Nanobody variants against the nucleotide exchange factor GrpE

The starting design is a 117-residue nanobody that meets its target, GrpE, mainly through its CDR3 loop, with CDR1 alongside and CDR2 at the rim.

Target sequence: MITQTAKISKQGEIFLDIINQIFEIERKVERLQESNSIQRNVDKLREILESQMTQLFPDSGFVYENPIGQKYDETRTDCNASIAGEKTEDLVIIEVIKPIIRFKQNNMTQIVQKAVVVVQSQE

Starting design: QLQLVESGGGLVQAGGSMRLSCAASGFISSFIMGWHRQAPGKQRELVAKIYRGSTDYDDSVKGRFTISRDNTKNTVYLQMNSLKVEDTAVYYCAAGNYFLSDEFDYWGQGTQVTVSS

A model of the two together, with the target as the first chain:
């Protein structure tokens, strides 16, 4: 059974797109092993986005998470997983294509984007 | 779930003034807040809306009605001046989350405003 995410407005989609691009750039920079020049720019972009969201919307915001290395089972509602290999027991997230994105407001959180992940048995 | 409760309606003479209030059960800073009205036999119509500091009004109420908000009190107001008989309606407070919805999803129960000639 696939749990639906919370709906999102056209304005909210813009923020999700920005977050997803920052995340994708972060992962590509990590593979280049060029940490000081490009990674600094990525860190600054993240800081600007977070600062602007806090200033404009102090009571709400988007939070994203990278669940790499976490255990996976079908009780998780925050990931869409593809299994690498044939074993289905003792699954761990080995690759994250899209992060989990949540919207926080009024002491509540809602999943607005499930992570897209690859999982694999550690046996 | 955001809950909205209107107050301040009642009977008023034409030319008079009335102020409606809408209390919200949570923070409204990221919401578009609006006042709608529905006269007997007519469709519900948007009267005024506000997001952050930007306001918009139906042409029939421009210059007479003012929408405002107090985010620290989670309250939205509609100041209605120079009231006319045609302003008679049930007035509804509504909210739509700027990030999560393109529509007004949360509605109050409504408050009756009756303008007598």
């Amino acid at each position: 059974m696939i749990t639906q995410t919370a709906k999102i407005s056209k304005q909210g989609e813009i923020f999700l797109d920005i977050i997803n691009q920052i995340f994708e750039i972060e992962r590509k920079v990590e593979r280049l092993q060029e940490s000081n020049s490009i990674q600094r720019n990525v860190d600054k972009l993240r800081e600007i986005l977070e600062s602007q969201m806090t200033q404009l919307f102090p009571d709400s915001g988007f939070v994203y998470e990278n669940p790499i290395g976490q255990k996976y089972d079908e009780t998780r509602t925050d990931c869409n997983a593809s299994i690498a290999g044939e074993k289905t027991e003792d699954l761990v997230i080995i690759e994250v294509i899209k992060p989990i994105i949540r919207f926080k407001q009024n002491n509540m959180t809602q999943i607005v984007q499930k992570a897209v992940v690859v999982v694999q048995s550690q046996e | 779930q955001l809950q909205l409760v209107e107050s301040g309606g009642g009977l008023v003479q034409a030319g008079g003034s009335m102020r409606l209030s809408c209390a919200a059960s949570g923070f409204i800073s990221s919401f578009i807040m609006g006042w709608h009205r529905q006269a007997p036999g007519k469709q519900r119509e948007l009267v005024a809306k506000i997001y952050r500091g930007s306001t918009d009004y139906d042409d029939s109420v421009k210059g007479r009605f003012t929408i405002s908000r107090d985010n620290t009190k989670n309250t939205v107001y509609l100041q209605m001046n120079s009231l006319k008989v045609e302003d008679t309606a049930v007035y509804y407070c509504a909210a739509g989350n700027y990030f999560l919805s393109d529509e007004f999803d949360y509605w109050g129960q409504g408050t009756q405003v009756t303008v007598s000639s």

Numbering runs sequentially along each chain, without an antibody scheme. All structures and binding effects are computed rather than measured.

In CDR3, Phe99 and Leu100 pair their backbones with the target's Ile8–Ser9 stretch, and the Phe99 ring sits among target Gly12, Phe15, Phe57, Phe62 and Phe103. CDR1 reaches target Asp59, Gln105 and Asn106. Each step alters the current lead, initially this design, and every change is on the binder.

1. Q: Arg52 grazes target Leu56 and Phe57, and Asn97 hydrogen-bonds to target Gln105. Would Arg52 to Phe with Asn97 to His bind weaker or stronger? A: Probably neither; the prediction is roughly equal, so the current lead stays. Phe52 rests against Leu56 and Phe57, while His97 keeps the hydrogen bond and adds target Phe103. The extra packing brings no evident benefit.

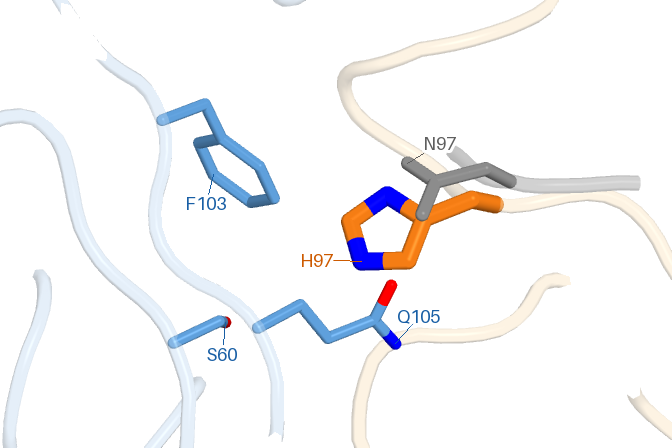
Asn97 to His near target Ser60, Phe103 and Gln105, with the old side chain gray, the new one orange and target residues blue. The close-ups each come from a single predicted structure, whose polar contacts are dashed; the text follows the consensus of the predictions, so the two can differ.

2. Q: Leu100 lies against target Phe103, Ser101 and Asp105 bond to target Lys7, and Asp102 meets target Ser9 and Lys10. How do Leu100 to Val, Ser101 to Asn, Asp102 to Tyr and Asp105 to Gln affect binding? A: They greatly impair predicted binding. No reliable pose emerges. Removing two acidic side chains beside target lysines may contribute.

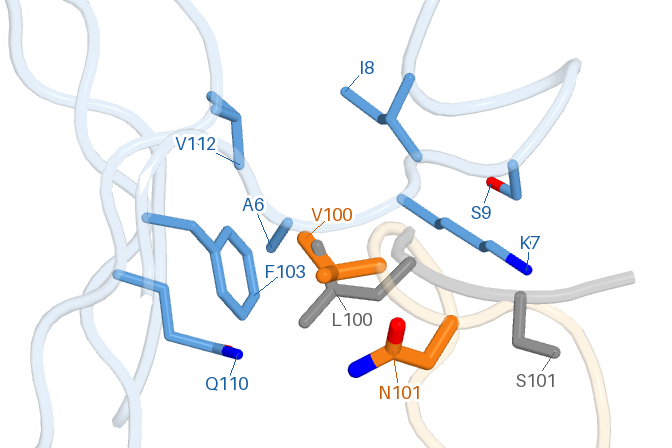
Leu100 to Val and Ser101 to Asn near target Lys7, Ile8 and Phe103.

3. Q: Gly26 skims target Asn106, and Leu100 pairs with target Ile8 and Ser9. What do Gly26 to Ala and Leu100 to Ala do to the strength of the complex? A: They weaken it sharply in the model, leaving its geometry uncertain. Alanine at 100 may be too short to reach target Phe103, though losing glycine's flexibility could also matter.

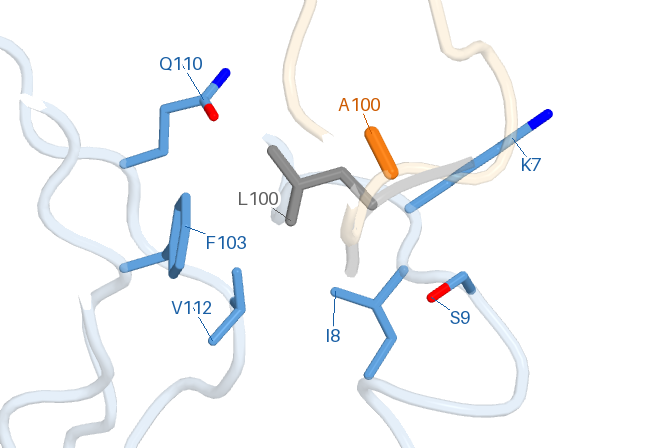
Leu100 to Ala near target Ile8, Ser9 and Phe103.

4. Q: Tyr51 and Arg52 brush target Phe57, Tyr98 meets target Ser9 and Gln11, and Leu100 touches target Phe103. What would you expect from Tyr51 to Phe, Arg52 to Ser, Tyr98 to Phe and Leu100 to Arg? A: Probably nothing; computed binding is similar, and the current lead stays. Phe51 and Phe98 settle against Phe57, while Ser52 loses steady contact. Arg100 gives up the backbone pairing but keeps Phe103 and hydrogen-bonds to target Gln110. Gains and losses may cancel.

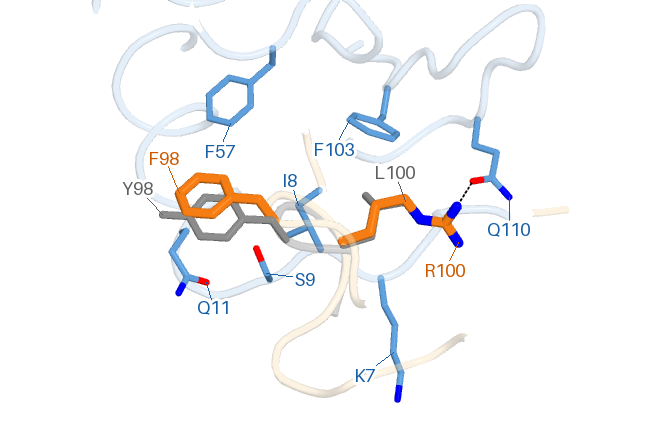
Leu100 to Arg and Tyr98 to Phe near target Phe57, Phe103 and Gln110.

5. Q: Leu100 pairs with the target backbone, and Asp102 hydrogen-bonds to it at Lys10. Does binding rise after Leu100 to His and Asp102 to His? A: No, it is predicted to fall steeply. The binder cannot be placed reliably. Histidine may substitute poorly for leucine's packing, aspartate's charge or both.

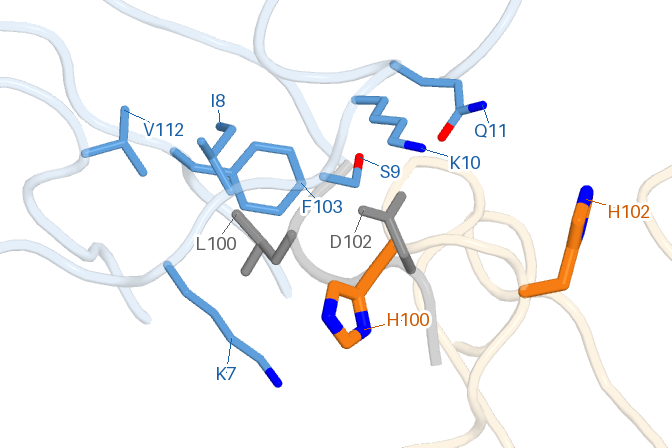
Leu100 to His and Asp102 to His, overlaid on the earlier pose near target Ser9, Lys10 and Phe103.

6. Q: Tyr98 rests on target Gln11, and Leu100 on target Phe103. Is Tyr98 to Phe with Leu100 to Trp at least as good as the current lead? A: No, its predicted binding falls short. The new contacts are uncertain, but tryptophan's rigid bulk may crowd the backbone pairing.

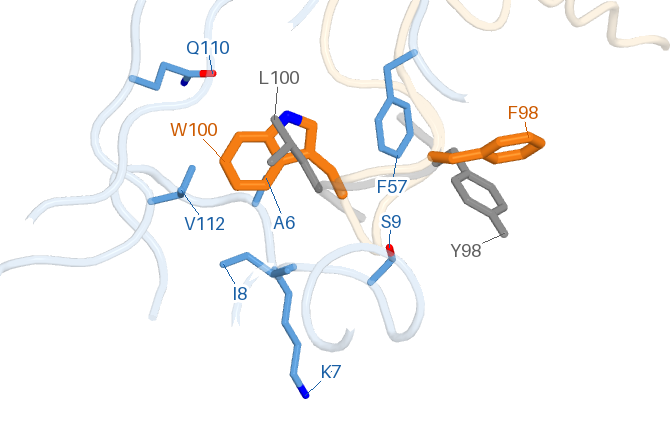
Leu100 to Trp and Tyr98 to Phe near target Ile8, Ser9 and Phe57.

7. Q: Phe31 touches target Gln105, Phe99 fills the aromatic pocket, and Leu100 and Ser101 follow target Lys7–Ser9. Would Phe31 to Leu, Phe99 to Lys, Leu100 to His and Ser101 to Ala make binding weaker or stronger? A: Much weaker, the model predicts, with no dependable pose. Burying lysine's charge among phenylalanines is a plausible cause, though four changes share the result.

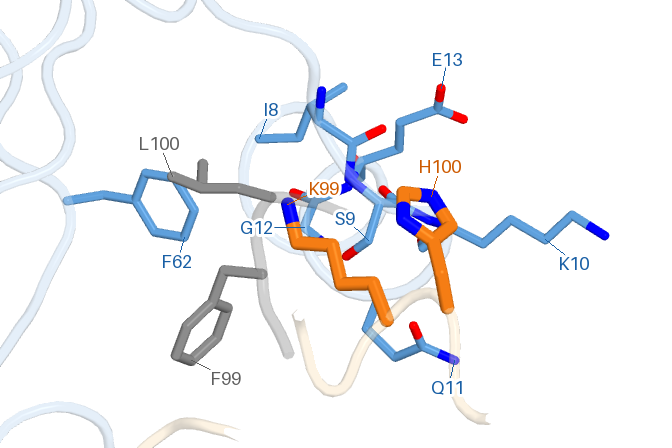
Phe99 to Lys and Leu100 to His, overlaid on the earlier pose near target Ser9, Gly12 and Phe62.

8. Q: Phe99 nestles among the target's phenylalanines, and Ser101 hydrogen-bonds to target Lys7. What do Phe99 to Met and Ser101 to His do to binding? A: They severely impair modelled binding, and the placement is unclear. Methionine is hydrophobic but may not fill the pocket as a flat ring does; histidine may also disturb the Lys7 contact.

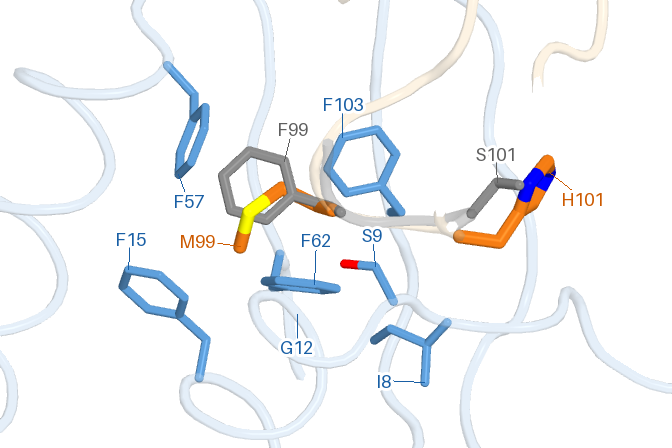
Phe99 to Met and Ser101 to His near target Phe15, Phe57 and Phe62.

9. Q: Ser30, Arg52, Tyr98 and Ser101 touch target Gln105, Phe57, Gln11 and Lys7, respectively. What do Ser30 to Leu, Arg52 to Ser, Tyr98 to Phe and Ser101 to Pro do to the complex? A: They are predicted to weaken it greatly, and no clear pose results. The changes at 52 and 98 are tolerated in step 4, so suspicion falls on Leu30 and Pro101, each replacing a hydrogen-bonding serine.

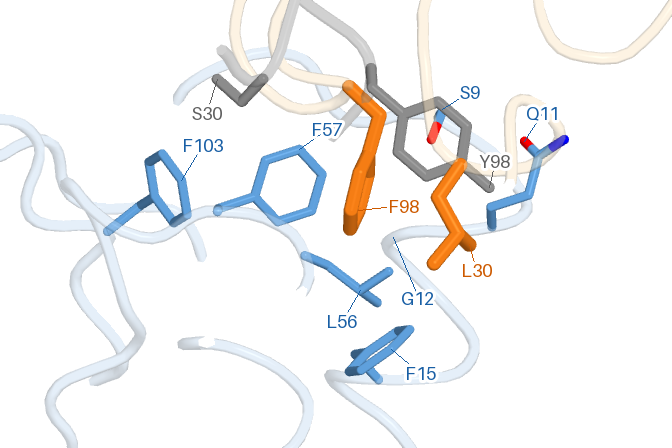
Tyr98 to Phe and Ser30 to Leu near target Gln11, Phe57 and Phe103.

10. Q: Ser30 bonds to target Gln105, while Tyr98, Phe99 and Leu100 all hold target Ser9. What would you expect from Ser30 to Ala, Tyr98 to Gln, Phe99 to Leu and Leu100 to Gln? A: A large drop in computed binding. The contacts are unresolved, but removing two neighbouring rings probably leaves the target's aromatic patch poorly covered.

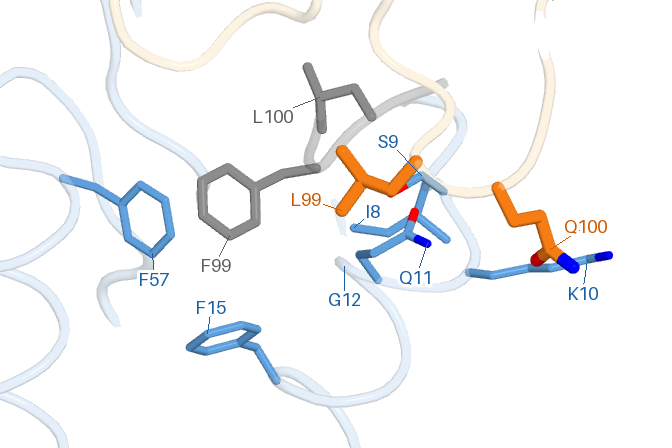
Phe99 to Leu and Leu100 to Gln, overlaid on the earlier pose near target Ser9, Phe15 and Phe57.

11. Q: Leu100 leans on target Phe103, and Asp105 forms a salt bridge with target Lys7. Does binding rise after Leu100 to Phe and Asp105 to Phe? A: No, it falls in the prediction, without a trustworthy pose. Phenylalanine cannot form the salt bridge, and a ring may fit poorly at 100.

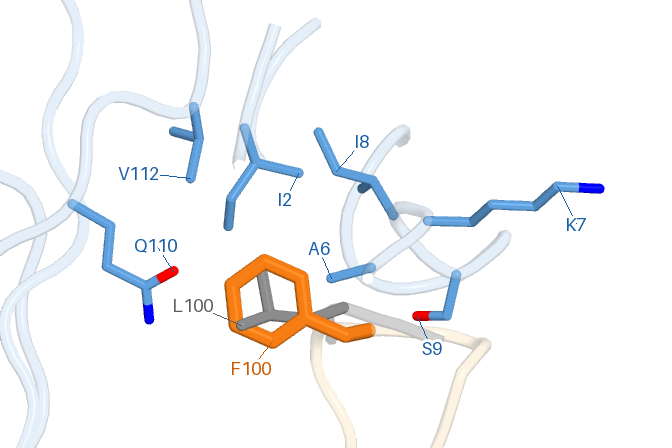
Leu100 to Phe near target Lys7, Ile8 and Val112.

12. Q: Tyr51 and Arg52 skim target Phe57, while Tyr98 and Leu100 bond to target Ser9. Does a variant with Tyr51 to Phe, Arg52 to Ser, Tyr98 to Phe and Leu100 to Pro match the current lead? A: No, its modelled binding falls far short, and its position is uncertain. Only proline in place of arginine separates it from step 4. Proline lacks a backbone NH and restricts the chain, so it probably distorts the loop.

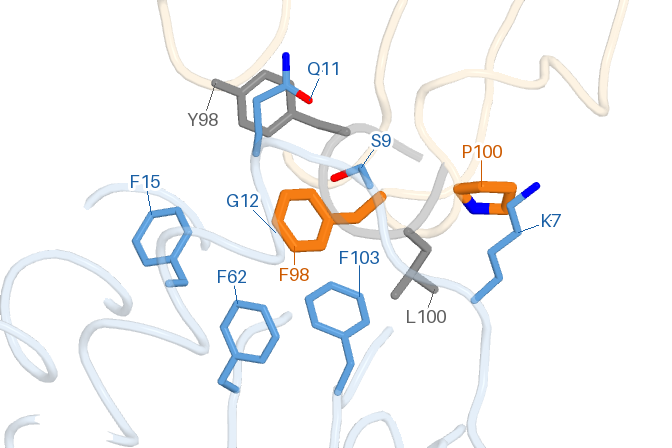
Tyr98 to Phe and Leu100 to Pro near target Ser9, Gln11 and Phe103.

13. Q: Ser29 hydrogen-bonds to target Asp59, and Leu100 adjoins target Ile8, Ser9 and Phe103. Would Ser29 to Gly with Leu100 to Ile bind weaker or stronger? A: Far weaker, by prediction, with no settled arrangement. Glycine removes a hydroxyl, while isoleucine branches next to the backbone and may hinder pairing. Either could be responsible.

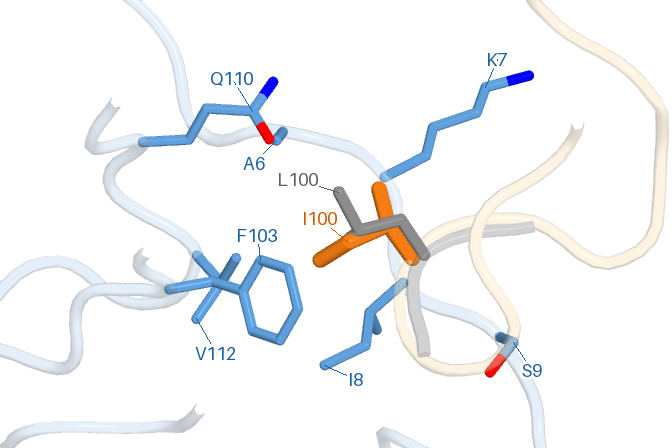
Leu100 to Ile near target Ile8, Ser9 and Phe103.

14. Q: Phe99 occupies the pocket beside target Gly12, and Asp102 meets target Ser9 and Lys10. How do Phe99 to Trp and Asp102 to Trp affect binding? A: They heavily impair computed binding. Without a firm pose the cause is unclear, but tryptophan may overfill the pocket or disrupt the polar contact at Lys10.

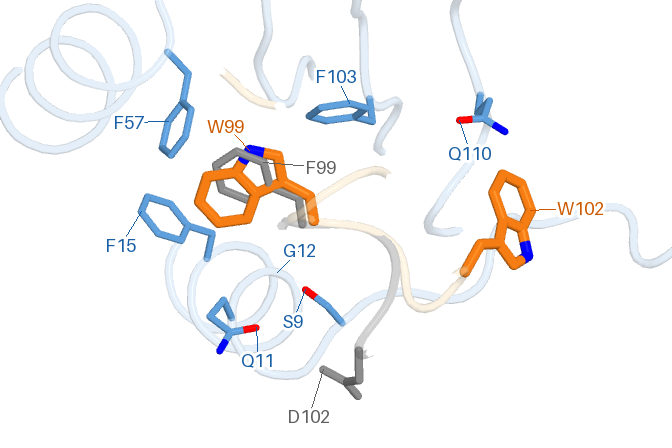
Phe99 to Trp and Asp102 to Trp near target Ser9, Gly12 and Phe15.

15. Q: Ser30 bonds to target Gln105, Ile32 has no steady contact, Arg52 grazes target Leu56 and Phe57, and Tyr98 meets target Gln11. What do Ser30 to Asn, Ile32 to Val, Arg52 to Leu and Tyr98 to Phe do to the complex? A: They strengthen it in the model, and this variant becomes the current lead. Asn30 hydrogen-bonds to target Ser60 and Gln105, and joins Tyr51, Leu52 and Phe98 around Phe57. Enclosing that ring probably helps, though no single change can take the credit.

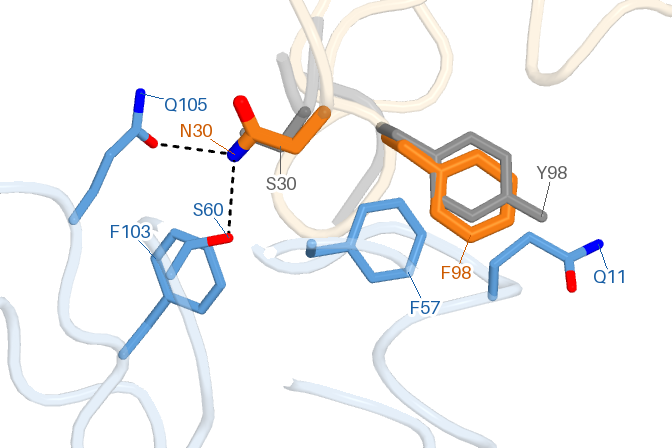
Tyr98 to Phe and Ser30 to Asn near target Phe57, Ser60 and Gln105.

16. Q: Phe27 lies on target Asp59, Leu52 and Phe98 on target Phe57, and Leu100 on target Phe103. What would you expect from Phe27 to Leu, Leu52 to Tyr, Phe98 to Gly and Leu100 to Lys? A: Much weaker predicted binding, with no reliable placement. Among other possibilities, glycine at 98 may uncover Phe57 and loosen CDR3.

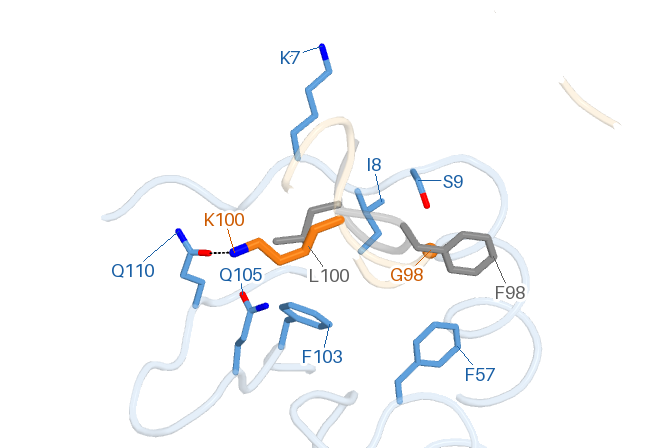
Leu100 to Lys and Phe98 to Gly near target Ser9, Phe57 and Phe103.

17. Q: Phe31 brushes target Gln105, Leu52 and Phe98 flank target Phe57, and Leu100 pairs with target Ile8. Does binding rise after Phe31 to Tyr, Leu52 to Gln, Phe98 to Ser and Leu100 to Ile? A: No, computed binding drops sharply, and the contacts are uncertain. Polar replacements may cover Phe57 poorly, and Ile100 is again a suspect, as in step 13.

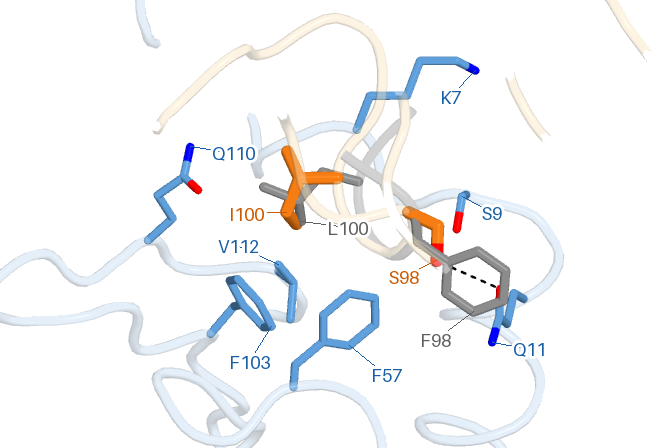
Leu100 to Ile and Phe98 to Ser near target Gln11, Phe57 and Phe103.

18. Q: Phe98, Phe99 and Leu100 cover the target's aromatic patch, and Asp105 pairs with target Lys7. Does a variant with Phe98 to Leu, Phe99 to Tyr, Leu100 to Ile and Asp105 to Glu match the current lead? A: No, it is predicted to fall far short. No convincing pose appears despite the conservative chemistry, suggesting that this loop depends on precise shape.

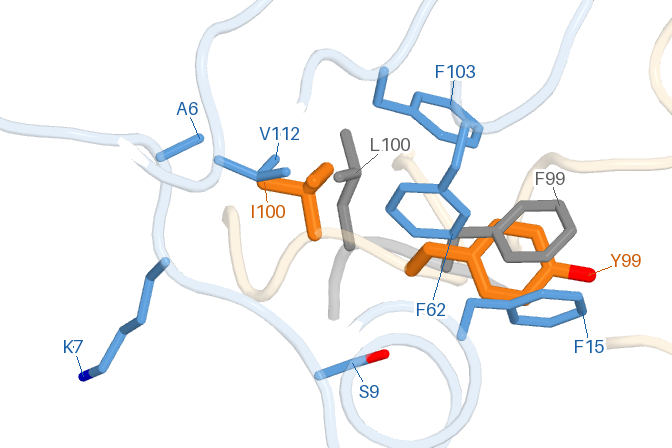
Phe99 to Tyr and Leu100 to Ile near target Phe15, Phe62 and Phe103.

19. Q: Asn30 and Tyr51 touch target Phe57, and Asn30 bonds to target Ser60 and Gln105. Would Asn30 to Ser with Tyr51 to Phe bind weaker or stronger? A: Much stronger, the model predicts, and both changes enter the current lead. Both residues still touch Phe57, and Ser30 keeps only the Ser60 bond. Binder Phe27, Phe31 and Asn97 gain contacts with target Asn106, Gln105 and Phe103, respectively, while binder Phe98 leaves Phe57. Slimmer side chains may let the loops seat better, though the contacts do not fully explain so large a gain.

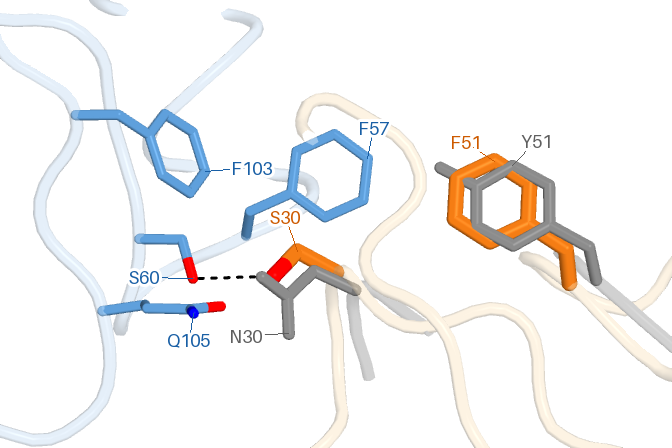
Asn30 to Ser and Tyr51 to Phe near target Phe57, Ser60 and Gln105.

The best design overall comes from step 19. It differs from the start by Ile32 to Val, Tyr51 to Phe, Arg52 to Leu and Tyr98 to Phe, with position 30 back at serine. Its predicted binding is far better than the starting design's, and its interface is modelled with moderate confidence.

Final design: QLQLVESGGGLVQAGGSMRLSCAASGFISSFVMGWHRQAPGKQRELVAKIFLGSTDYDDSVKGRFTISRDNTKNTVYLQMNSLKVEDTAVYYCAAGNFFLSDEFDYWGQGTQVTVSS

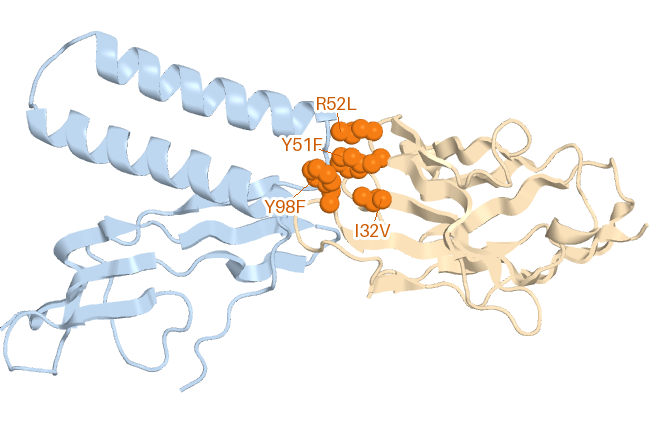
The final complex, with the target pale blue, the binder pale orange and side chains that differ from the start as orange spheres.

Against GrpE, the predictions favor a CDR3 that pairs with the backbone of target Ile8 and Ser9, with Phe99 in the aromatic pocket and Leu100 against target Phe103. Around this core they favor hydrophobic Phe51 and Leu52 on target Phe57, Phe98 beside target Gln11, and a small polar Ser30 near target Ser60. Binder Phe27, Phe31 and Asn97 cover target Gln105 and Asn106, while Ser101 and the acidic Asp102 and Asp105 suit the edge carrying target Lys7 and Lys10.

The predictions argue against replacing Phe99, removing those polar contacts, or putting proline at 100. Of the other replacements for Leu100, only arginine appears in a variant that holds level. Because the changes come in groups, most of these preferences describe combinations more securely than single residues.